# Editing a minibinder against GSK3B interacting protein

Target, GSK3B interacting protein: RMETDCNPMELSSMSGFEEDSELNGFEGTDMKDMRLEAEAVVNDVLFAVSNMFVSKSLRCADNVAYINVETREGSRYCLELTEAGLRVVGYAFDQVDDDLQTPYHETVYSLLDSLSPAYREAFGNALLQRLEALKRDGQS

Starting binder: SKDIEDQIIEALENISIDDLKEARIIKKMLKFYLKTLEESEDISEDEEIKIYKLSEGLEKIEAIIEELEEEERKRRNQ

Predicted starting complex, target first:
């Protein structure tokens, strides 16, 4: 992940796929970009882990993406995201062990809860913080 | 000290959301958090009450989302 500390702005205003997002939009297909879904997954739970990011070393395809995660306990995993869900494929960043027979989880939440005892507490606190921010908006 | 579930339940009692994206995030998080609690071992009576109250909160969030989605459909059909 080299530098795209790109503005995550307006994802809806940028409809490109590809290595450098150079294409002129797309039209009329159900193209699935698992890298985009992987980025959304990371954004959903980044607050509850020590580090998480979509792999740049492992090749993503239309039907598969890889996510590296370090839990608050310090454990590292490489996850595979496909239409079947997420599963652990390695016990280090950017590691794929084709011999692993790990179960698929439908959601990243289920997978992280199974891997990280601290995840549930961090998740609950994040939910509370979002709710409390809404209450302050209503305060007068 | 008040535990996290009680604080979430209290925050849900008078919640008002006007941003559809935020409402959907909260629904997803609450739904999964609730499922995690329901799948715990040895659920106590106190925990069952908290699960029930969180479920009521989820229903409220779902109703808010439905209302916001209807408003968005009306704007698009102008």
């Amino acid at each position: 992940r080299m530098e795209t500390d790109c503005n995550p702005m307006e994802l809806s205003s940028m409809s490109g796929f590809e290595e450098d997002s150079e294409l002129n939009g797309f039209e009329g297909t159900d193209m699935k970009d698992m890298r985009l879904e992987a980025e959304a997954v990371v954004n959903d739970v980044l607050f509850a882990v020590s580090n998480m990011f979509v792999s740049k070393s492992l090749r993503c395809a239309d039907n598969v993406a890889y996510i590296n995660v370090e839990t608050r306990e310090g454990s590292r995993y490489c996850l595979e995201l496909t239409e079947a869900g997420l599963r652990v494929v390695g016990y280090a960043f950017d590691q794929v062990d084709d011999d692993l027979q790990t179960p698929y989880h439908e959601t990243v939440y289920s997978l992280l809860d199974s891997l990280s005892p601290a995840y549930r507490e961090a998740f609950g606190n994040a939910l509370l913080q979002r709710l409390e921010a809404l209450k302050r908006d209503g305060q007068s | 000290s008040k535990d996290i579930e009680d604080q979430i339940i209290e925050a849900l009692e008078n919640i008002s959301i006007d941003d559809l994206k935020e409402a959907r995030i909260i629904k997803k998080m609450l739904k999964f958090y609730l499922k995690t609690l329901e799948e715990s071992e040895d659920i106590s009576e106190d925990e069952e009450i908290k699960i029930y109250k969180l479920s009521e909160g989820l229903e409220k969030i779902e109703a808010i989302i439905e209302e916001l989605e209807e408003e968005e459909r009306k704007r698009r059909n102008q």

All structures and binding effects described here come from computation, not from measurement.

## Trial 1: aspartate in place of Glu22

Q: What does aspartate in place of the binder's Glu22 do?

A: Predicted binding is about the same, so the starting design remains the template, the best design so far. Glu22, in the second helix, forms a salt bridge with the target's Arg130. The shorter aspartate loses it but still touches target Leu134, suggesting that the bridge is dispensable here.

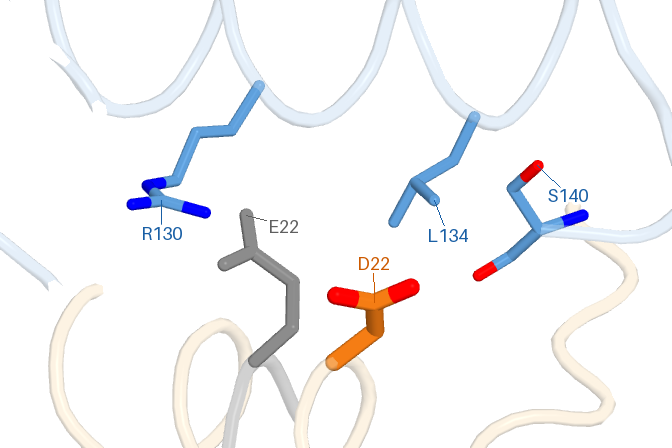
Aspartate in place of Glu22, with the old side chain gray, the new one orange, and target Arg130, Leu134 and Ser140 blue. These views use one predicted model apiece and draw its polar contacts as dashes; the text follows the consensus of the predictions, so the two can differ.

## Trial 2: tryptophan in place of Ile8

Q: How does the binder fare with tryptophan in place of Ile8, in its first helix?

A: Predicted binding is stronger, and this becomes the template. Isoleucine lies against target Leu127 and Leu128. Tryptophan keeps those contacts, reaches Leu131 and Gly124, and hydrogen-bonds to the Gly124 backbone. Glycine leaves room for a ring, and the wider coverage probably outweighs the contacts that binder Ile4 and Tyr33 lose nearby.

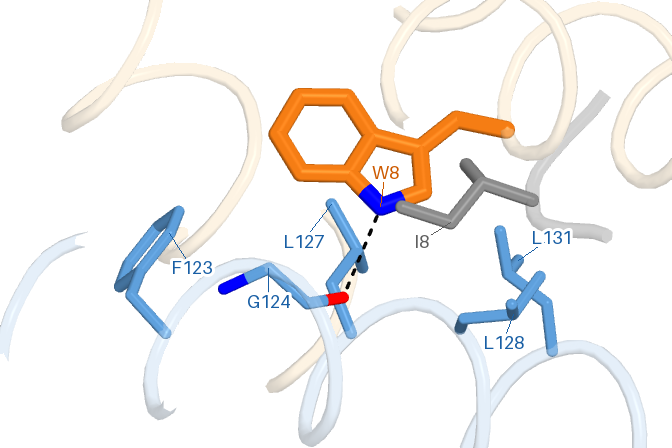
Tryptophan in place of Ile8, with target Phe123, Gly124, Leu127, Leu128 and Leu131.

## Trial 3: glutamine in place of Leu12, arginine in place of Ile25

Q: What follows from glutamine in place of binder Leu12 and arginine in place of Ile25?

A: Predicted binding is far weaker, and the template stays. The polar glutamine gives up leucine's contact with target Leu131. Arginine bonds to target Asp44 and the Asn43 backbone, but puts positive charge near Arg130, where isoleucine used to rest. The binder shifts, and its Ile4 and Gln7 leave target Leu128. Either edit could be responsible.

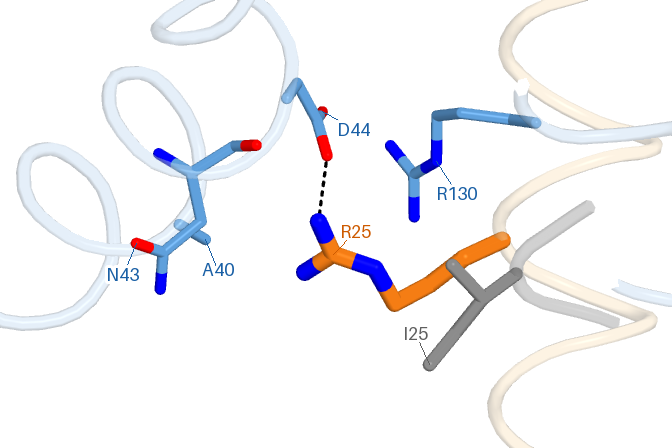
Arginine in place of Ile25, with target Ala40, Asn43, Asp44 and Arg130, and the old binder laid onto the new pose.

## Trial 4: arginine in place of Ile26

Q: What happens with arginine in place of Ile26, in the binder's second helix?

A: Predicted binding becomes much weaker, so Ile26 stays. Arginine touches target Arg130, Leu131 and Leu134 as isoleucine does, and adds a hydrogen bond to the Arg130 backbone. The contacts alone do not explain the drop, but a long, charged side chain probably fits poorly among leucines and beside another arginine.

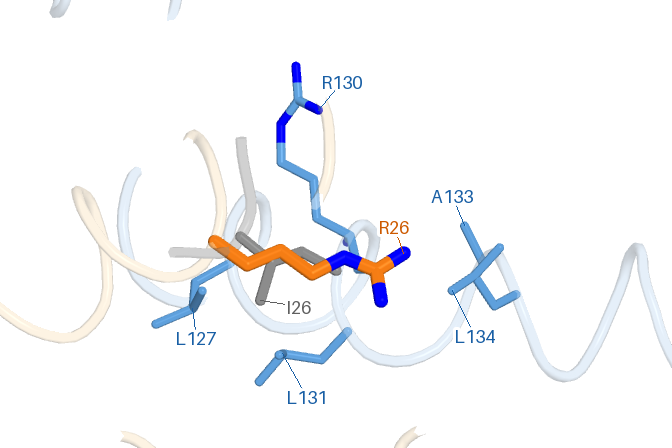
Arginine in place of Ile26, with target Leu127, Arg130, Leu131, Ala133 and Leu134.

## Trial 5: histidine in place of Lys28, leucine in place of Glu39

Q: What is the effect of histidine in place of binder Lys28 and leucine in place of Glu39?

A: The pair makes predicted binding far weaker and is dropped. Lysine's salt bridge with target Asp44 becomes a hydrogen bond from the mostly uncharged histidine. Leucine removes a like-charge pairing with target Glu106, but also glutamate's hydrogen bond to Ser110, and binder Tyr33 leaves target Phe123. Losing polar contacts at either position could account for the result.

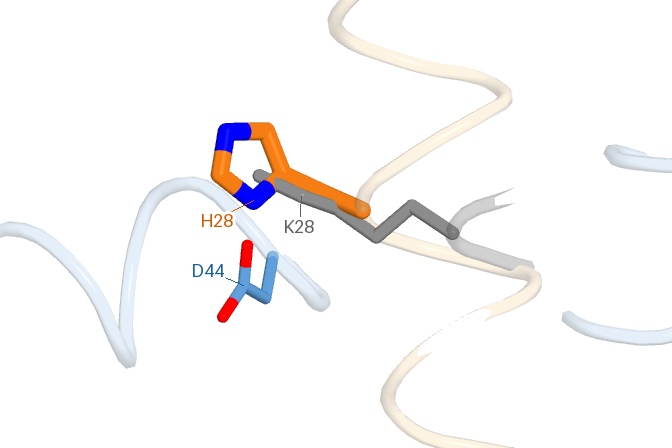
Histidine in place of Lys28, with target Asp44.

## Trial 6: leucine in place of Ile15

Q: Does leucine in place of Ile15, in the loop after the binder's first helix, make a difference?

A: Predicted binding hardly changes, and the template keeps Ile15. Leucine adds target Leu131 to the existing Leu134 contact, while binder Thr36 and Glu39 gain contacts farther away. These similarly sized hydrophobic side chains seem to serve equally well.

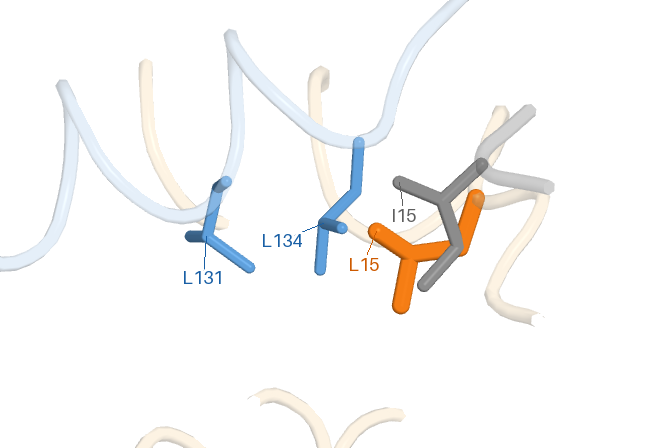
Leucine in place of Ile15, with target Leu131 and Leu134.

## Trial 7: tryptophan in place of Ile26

Q: What comes of tryptophan in place of binder Ile26?

A: Predicted binding is far weaker, and the edit is discarded. The model cannot place this binder reliably, so its contacts are unknown. Together with the arginine result, this suggests that the space beside target Arg130, Leu131 and Leu134 suits a compact hydrophobic side chain.

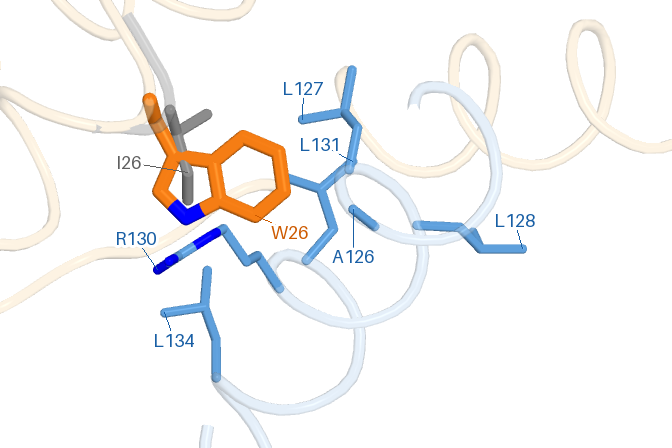
Tryptophan in place of Ile26, laid onto the earlier design's pose, with target Ala126, Leu127, Leu128, Arg130, Leu131 and Leu134.

## Trial 8: tyrosine in place of Glu22, isoleucine in place of Met29

Q: How do tyrosine in place of binder Glu22 and isoleucine in place of Met29 play out?

A: Predicted binding is much weaker, leaving the template unchanged. The modelled complex is too uncertain to read contacts from. Tyrosine cannot form glutamate's salt bridge with target Arg130, though losing it costs little in trial 1. Branched isoleucine may lack methionine's flexible reach toward target Phe123, Ala126 and Leu127, but tyrosine's bulk could also be at fault.

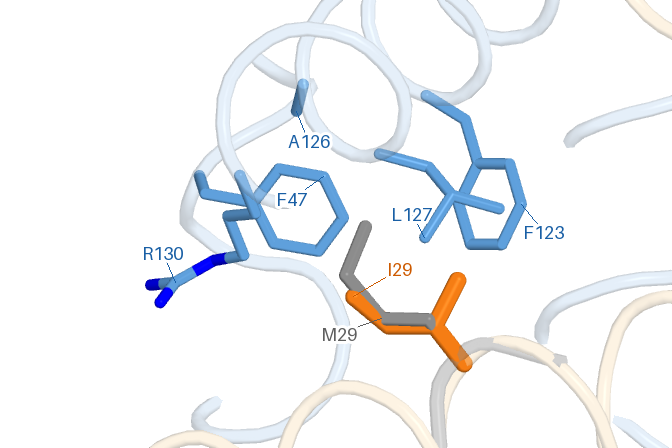
Isoleucine in place of Met29, laid onto the earlier design's pose, with target Phe47, Phe123, Ala126, Leu127 and Arg130.

## Trial 9: isoleucine in place of Phe32, methionine in place of Glu47

Q: What results from isoleucine in place of binder Phe32 and methionine in place of Glu47?

A: Predicted binding is stronger, and both edits enter the template. Phenylalanine touches target Tyr109, whereas isoleucine also meets Phe123, perhaps fitting better between these rings. Position 47, in the binder's third helix, makes no lasting target contact before or after. It might act through the binder's fold, so neither edit can be credited alone.

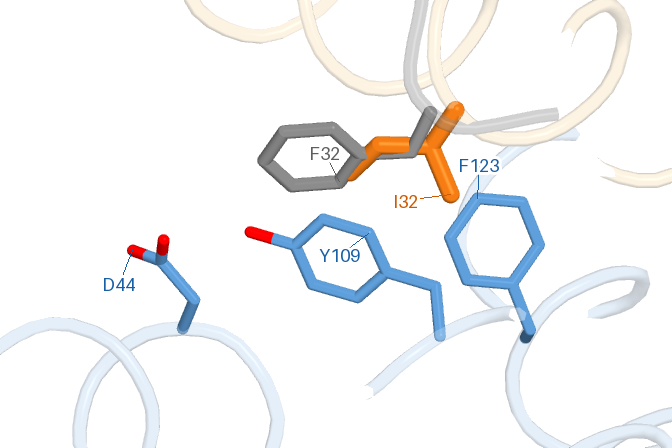
Isoleucine in place of Phe32, with target Asp44, Tyr109 and Phe123.

## Trial 10: lysine in place of Gln7, isoleucine in place of Lys35

Q: What do lysine in place of binder Gln7 and isoleucine in place of Lys35 do together?

A: They make predicted binding stronger and are carried forward. Position 7 touches target Leu128 either way. Position 35 trades a salt bridge with target Glu106 and a contact with Thr107 for a contact with Tyr109, and binder Ser16 loses a backbone hydrogen bond to target Leu134. Covering an aromatic ring may be worth more than that salt bridge, although the edits are not tested separately.

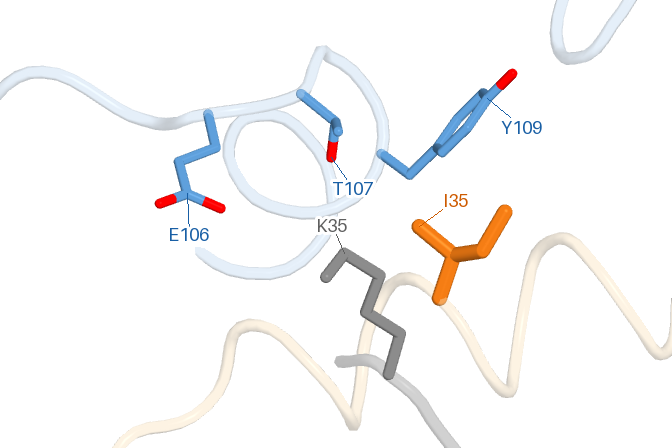
Isoleucine in place of Lys35, with target Glu106, Thr107 and Tyr109.

## Trial 11: glutamate in place of Ser16

Q: How does the design respond to glutamate in place of Ser16, in the binder's loop?

A: Predicted binding stays about level, and Ser16 is retained. Both residues only graze target Leu134, so the added charge apparently has little to interact with.

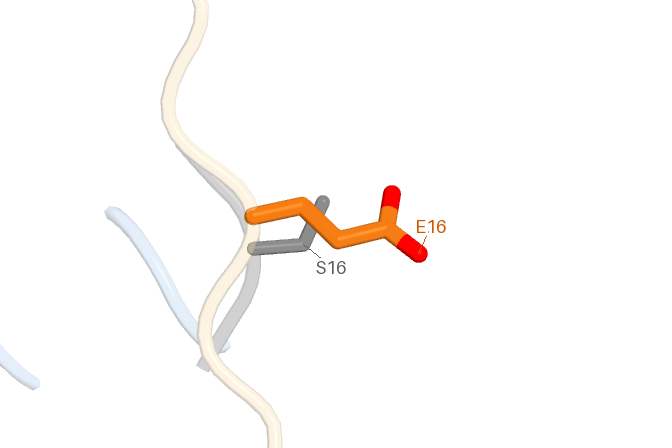
Glutamate in place of Ser16, with no target residue close enough to be drawn.

## Trial 12: serine in place of Ala23

Q: And what about serine in place of Ala23, in the binder's second helix?

A: Predicted binding is essentially unchanged, as is the template. Neither residue keeps in contact with the target, which probably explains why adding a small hydroxyl group matters so little.

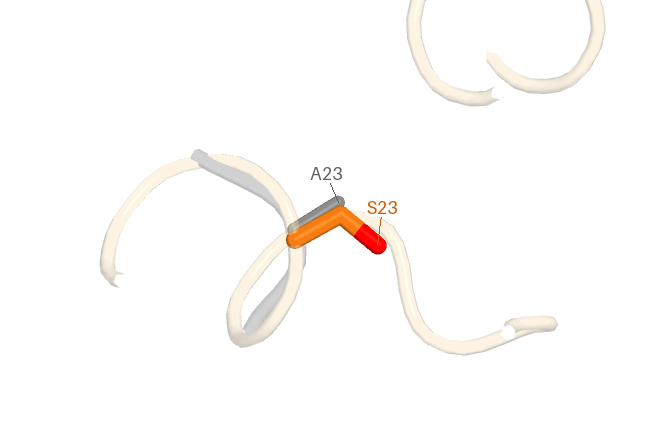
Serine in place of Ala23, with the old binder laid onto the new pose and no target residue close enough to be drawn.

## Trial 13: isoleucine in place of Trp8, leucine in place of Ile15

Q: What happens with isoleucine in place of binder Trp8 and leucine in place of Ile15?

A: Predicted binding is stronger, making this the template. The restored Ile8 loses tryptophan's hydrogen bond and its contact with target Leu131, but holds Gly124, Leu127 and Leu128. Leu15 only brushes target Leu131 and Leu134, whereas Ile15 rests against Leu134. Elsewhere, binder Ile4, Met29 and Tyr33 gain contacts with target Asn125, Arg130 and Gly124, respectively.

The smaller side chain may let its neighbors settle closer. Still, tryptophan helps in trial 2 and Leu15 alone is neutral in trial 6, so the benefit seems to depend on the surrounding sequence.

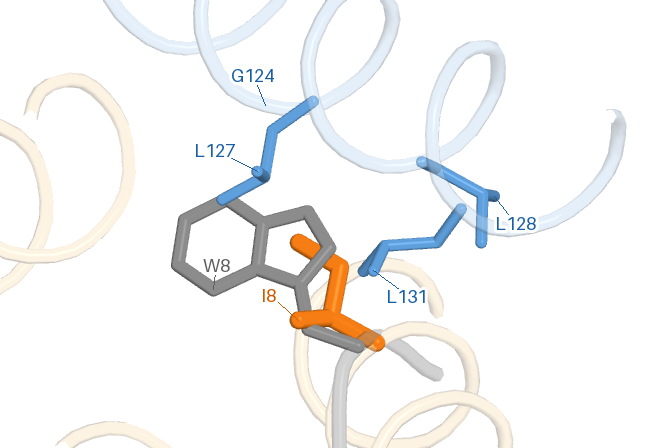
Isoleucine in place of Trp8, with target Gly124, Leu127, Leu128 and Leu131.

## Trial 14: phenylalanine in place of Met29, leucine in place of Ile32

Q: How does the binder do with phenylalanine in place of Met29 and leucine in place of Ile32?

A: Predicted binding turns far weaker, and neither edit is kept. Methionine spans target Phe47, Phe123, Ala126, Leu127 and Arg130. Phenylalanine keeps the aromatic partners and gains Asp44, but loses the rest. Leu32 loses target Phe123, and binder Glu39 loses contacts with target Thr107 and Ser110. Both edits are hydrophobic, so shape is the likely problem, at either position or both.

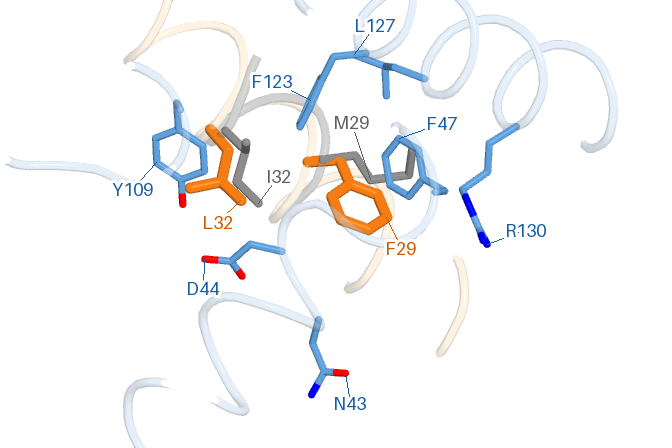
Phenylalanine in place of Met29 and leucine in place of Ile32, with target Asn43, Asp44, Phe47, Tyr109, Phe123, Leu127 and Arg130.

## Trial 15: aspartate in place of Glu22, arginine in place of Glu39

Q: What comes of aspartate in place of binder Glu22 with arginine in place of Glu39?

A: Predicted binding is weaker, so the template stands. Asp22 touches target Leu134 but loses the Arg130 salt bridge. Arg39 turns a like-charge pairing with target Glu106 into a salt bridge, yet forfeits hydrogen bonds to Thr107 and Ser110. Since aspartate alone is neutral in an earlier template, arginine is the likelier cause.

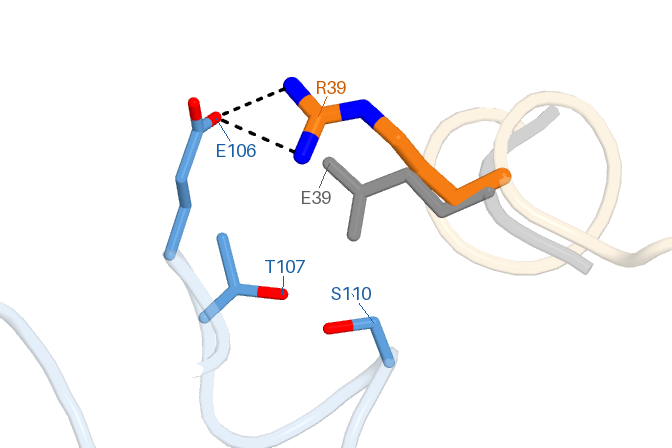
Arginine in place of Glu39, with target Glu106, Thr107 and Ser110.

## Trial 16: alanine in place of Thr36

Q: What does alanine in place of Thr36, in the binder's second helix, change?

A: It gives weaker predicted binding, and Thr36 stays. Alanine keeps the contact with target Asp113 and adds Tyr109, but binder Met29 and Leu37 lose target Arg130 and Arg120, respectively. Threonine's extra bulk may help seat the helix so that these residues reach their partners.

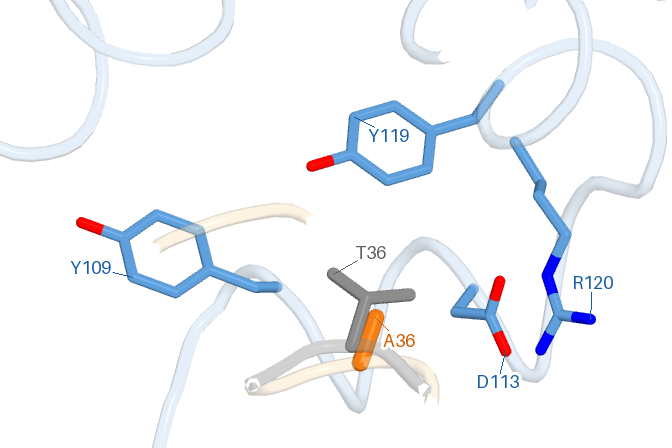
Alanine in place of Thr36, with target Tyr109, Asp113, Tyr119 and Arg120.

## Trial 17: tryptophan in place of Leu30

Q: What is the outcome of tryptophan in place of binder Leu30?

A: Predicted binding is much the same, and the template keeps leucine. The ring extends the contact from target Leu127 to Leu131, and binder Leu15 gains target Leu134. However, binder Leu12 loses Leu131 and Tyr33 loses Leu127, so tryptophan seems mainly to take over surface its neighbors already cover.

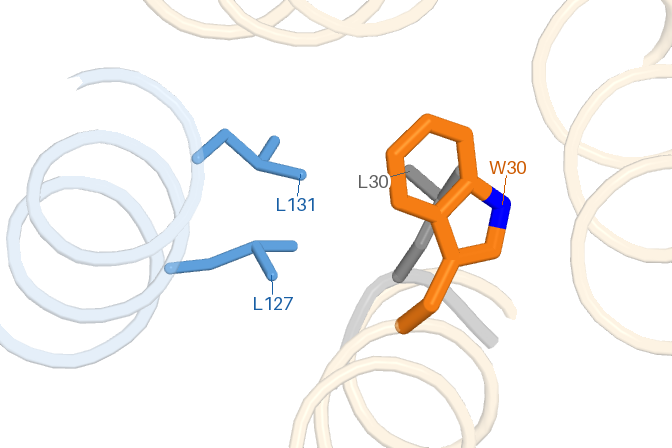
Tryptophan in place of Leu30, with target Leu127 and Leu131.

## Trial 18: tyrosine in place of Lys7

Q: Does tyrosine in place of binder Lys7 matter?

A: Predicted binding holds about steady, and Lys7 remains. Tyrosine rests against target Leu128, just as lysine and the original glutamine do. This position appears to accept quite different side chains.

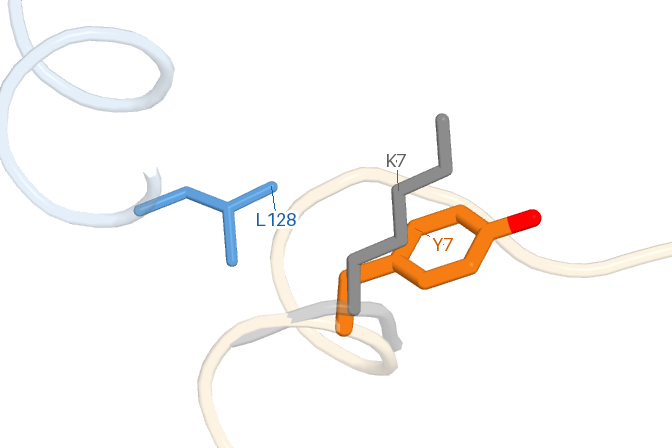
Tyrosine in place of Lys7, with target Leu128.

## Trial 19: valine in place of Ile8, arginine in place of Glu39

Q: What follows from valine in place of binder Ile8 and arginine in place of Glu39?

A: Predicted binding is weaker, and both are set aside. The shorter valine keeps target Leu127 and Leu128 but misses Gly124, and binder Ile4 loses Leu128. Arg39 again exchanges hydrogen bonds to target Thr107 and Ser110 for a salt bridge with Glu106. The repeat casts further suspicion on arginine, though valine may contribute.

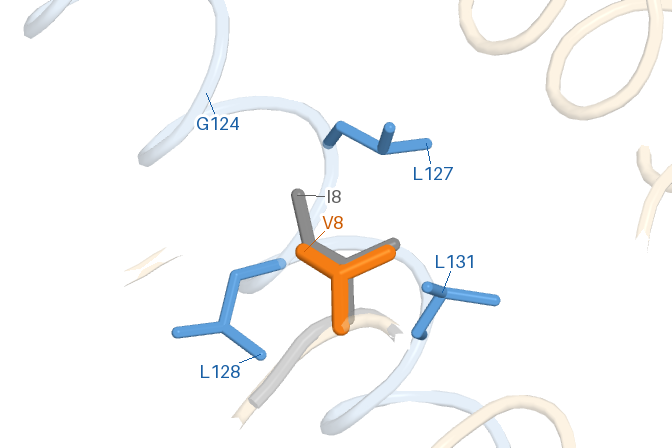
Valine in place of Ile8, with target Gly124, Leu127, Leu128 and Leu131.

## The best design and what the predictions favor

The best design is the template from trial 13: SKDIEDKIIEALENLSIDDLKEARIIKKMLKIYLITLEESEDISEDMEIKIYKLSEGLEKIEAIIEELEEEERKRRNQ

It differs from the start at Lys7, Leu15, Ile32, Ile35 and Met47. Its predicted binding is far stronger, and its interface is modelled with confidence.

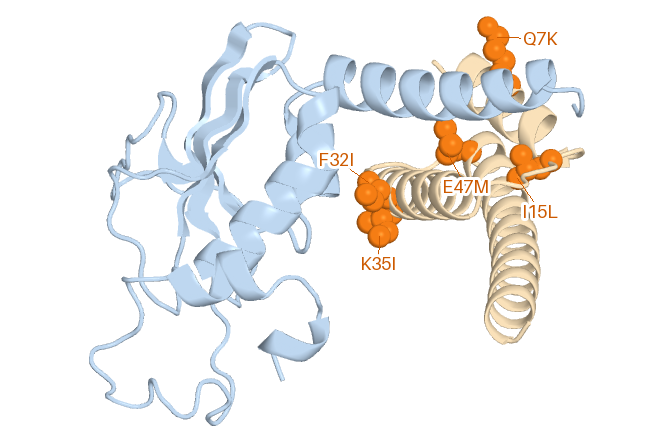
The whole final complex, with the target pale blue, the binder pale orange, and side chains that differ from the start as orange spheres.

The predictions favor well-fitted hydrophobic side chains along the target helix bearing Phe123, Gly124, Leu127, Leu128, Leu131 and Leu134. Binder Ile4, Ile8, Leu12, Ile26, Met29, Leu30 and Tyr33 cover this surface. Position 26 prefers compact isoleucine, position 29 appears to suit flexible methionine, and position 8 takes isoleucine or tryptophan depending on context. Ile32 and Ile35, each introduced alongside another edit, extend the coverage to target Tyr109.

Around this patch, the predictions favor threonine over alanine at binder position 36. With less certainty, they favor keeping Lys28 paired with target Asp44, and Glu39 hydrogen-bonded to target Thr107 and Ser110. Binder positions 7, 16 and 23 tolerate the substitutions tried.

The clearest thing to avoid is a bulky or charged side chain at binder position 26. Paired edits also argue against polar residues at 12 and 25, replacing Met29, and arginine at 39. Against this target, a new salt bridge or hydrogen bond is no guarantee of stronger predicted binding.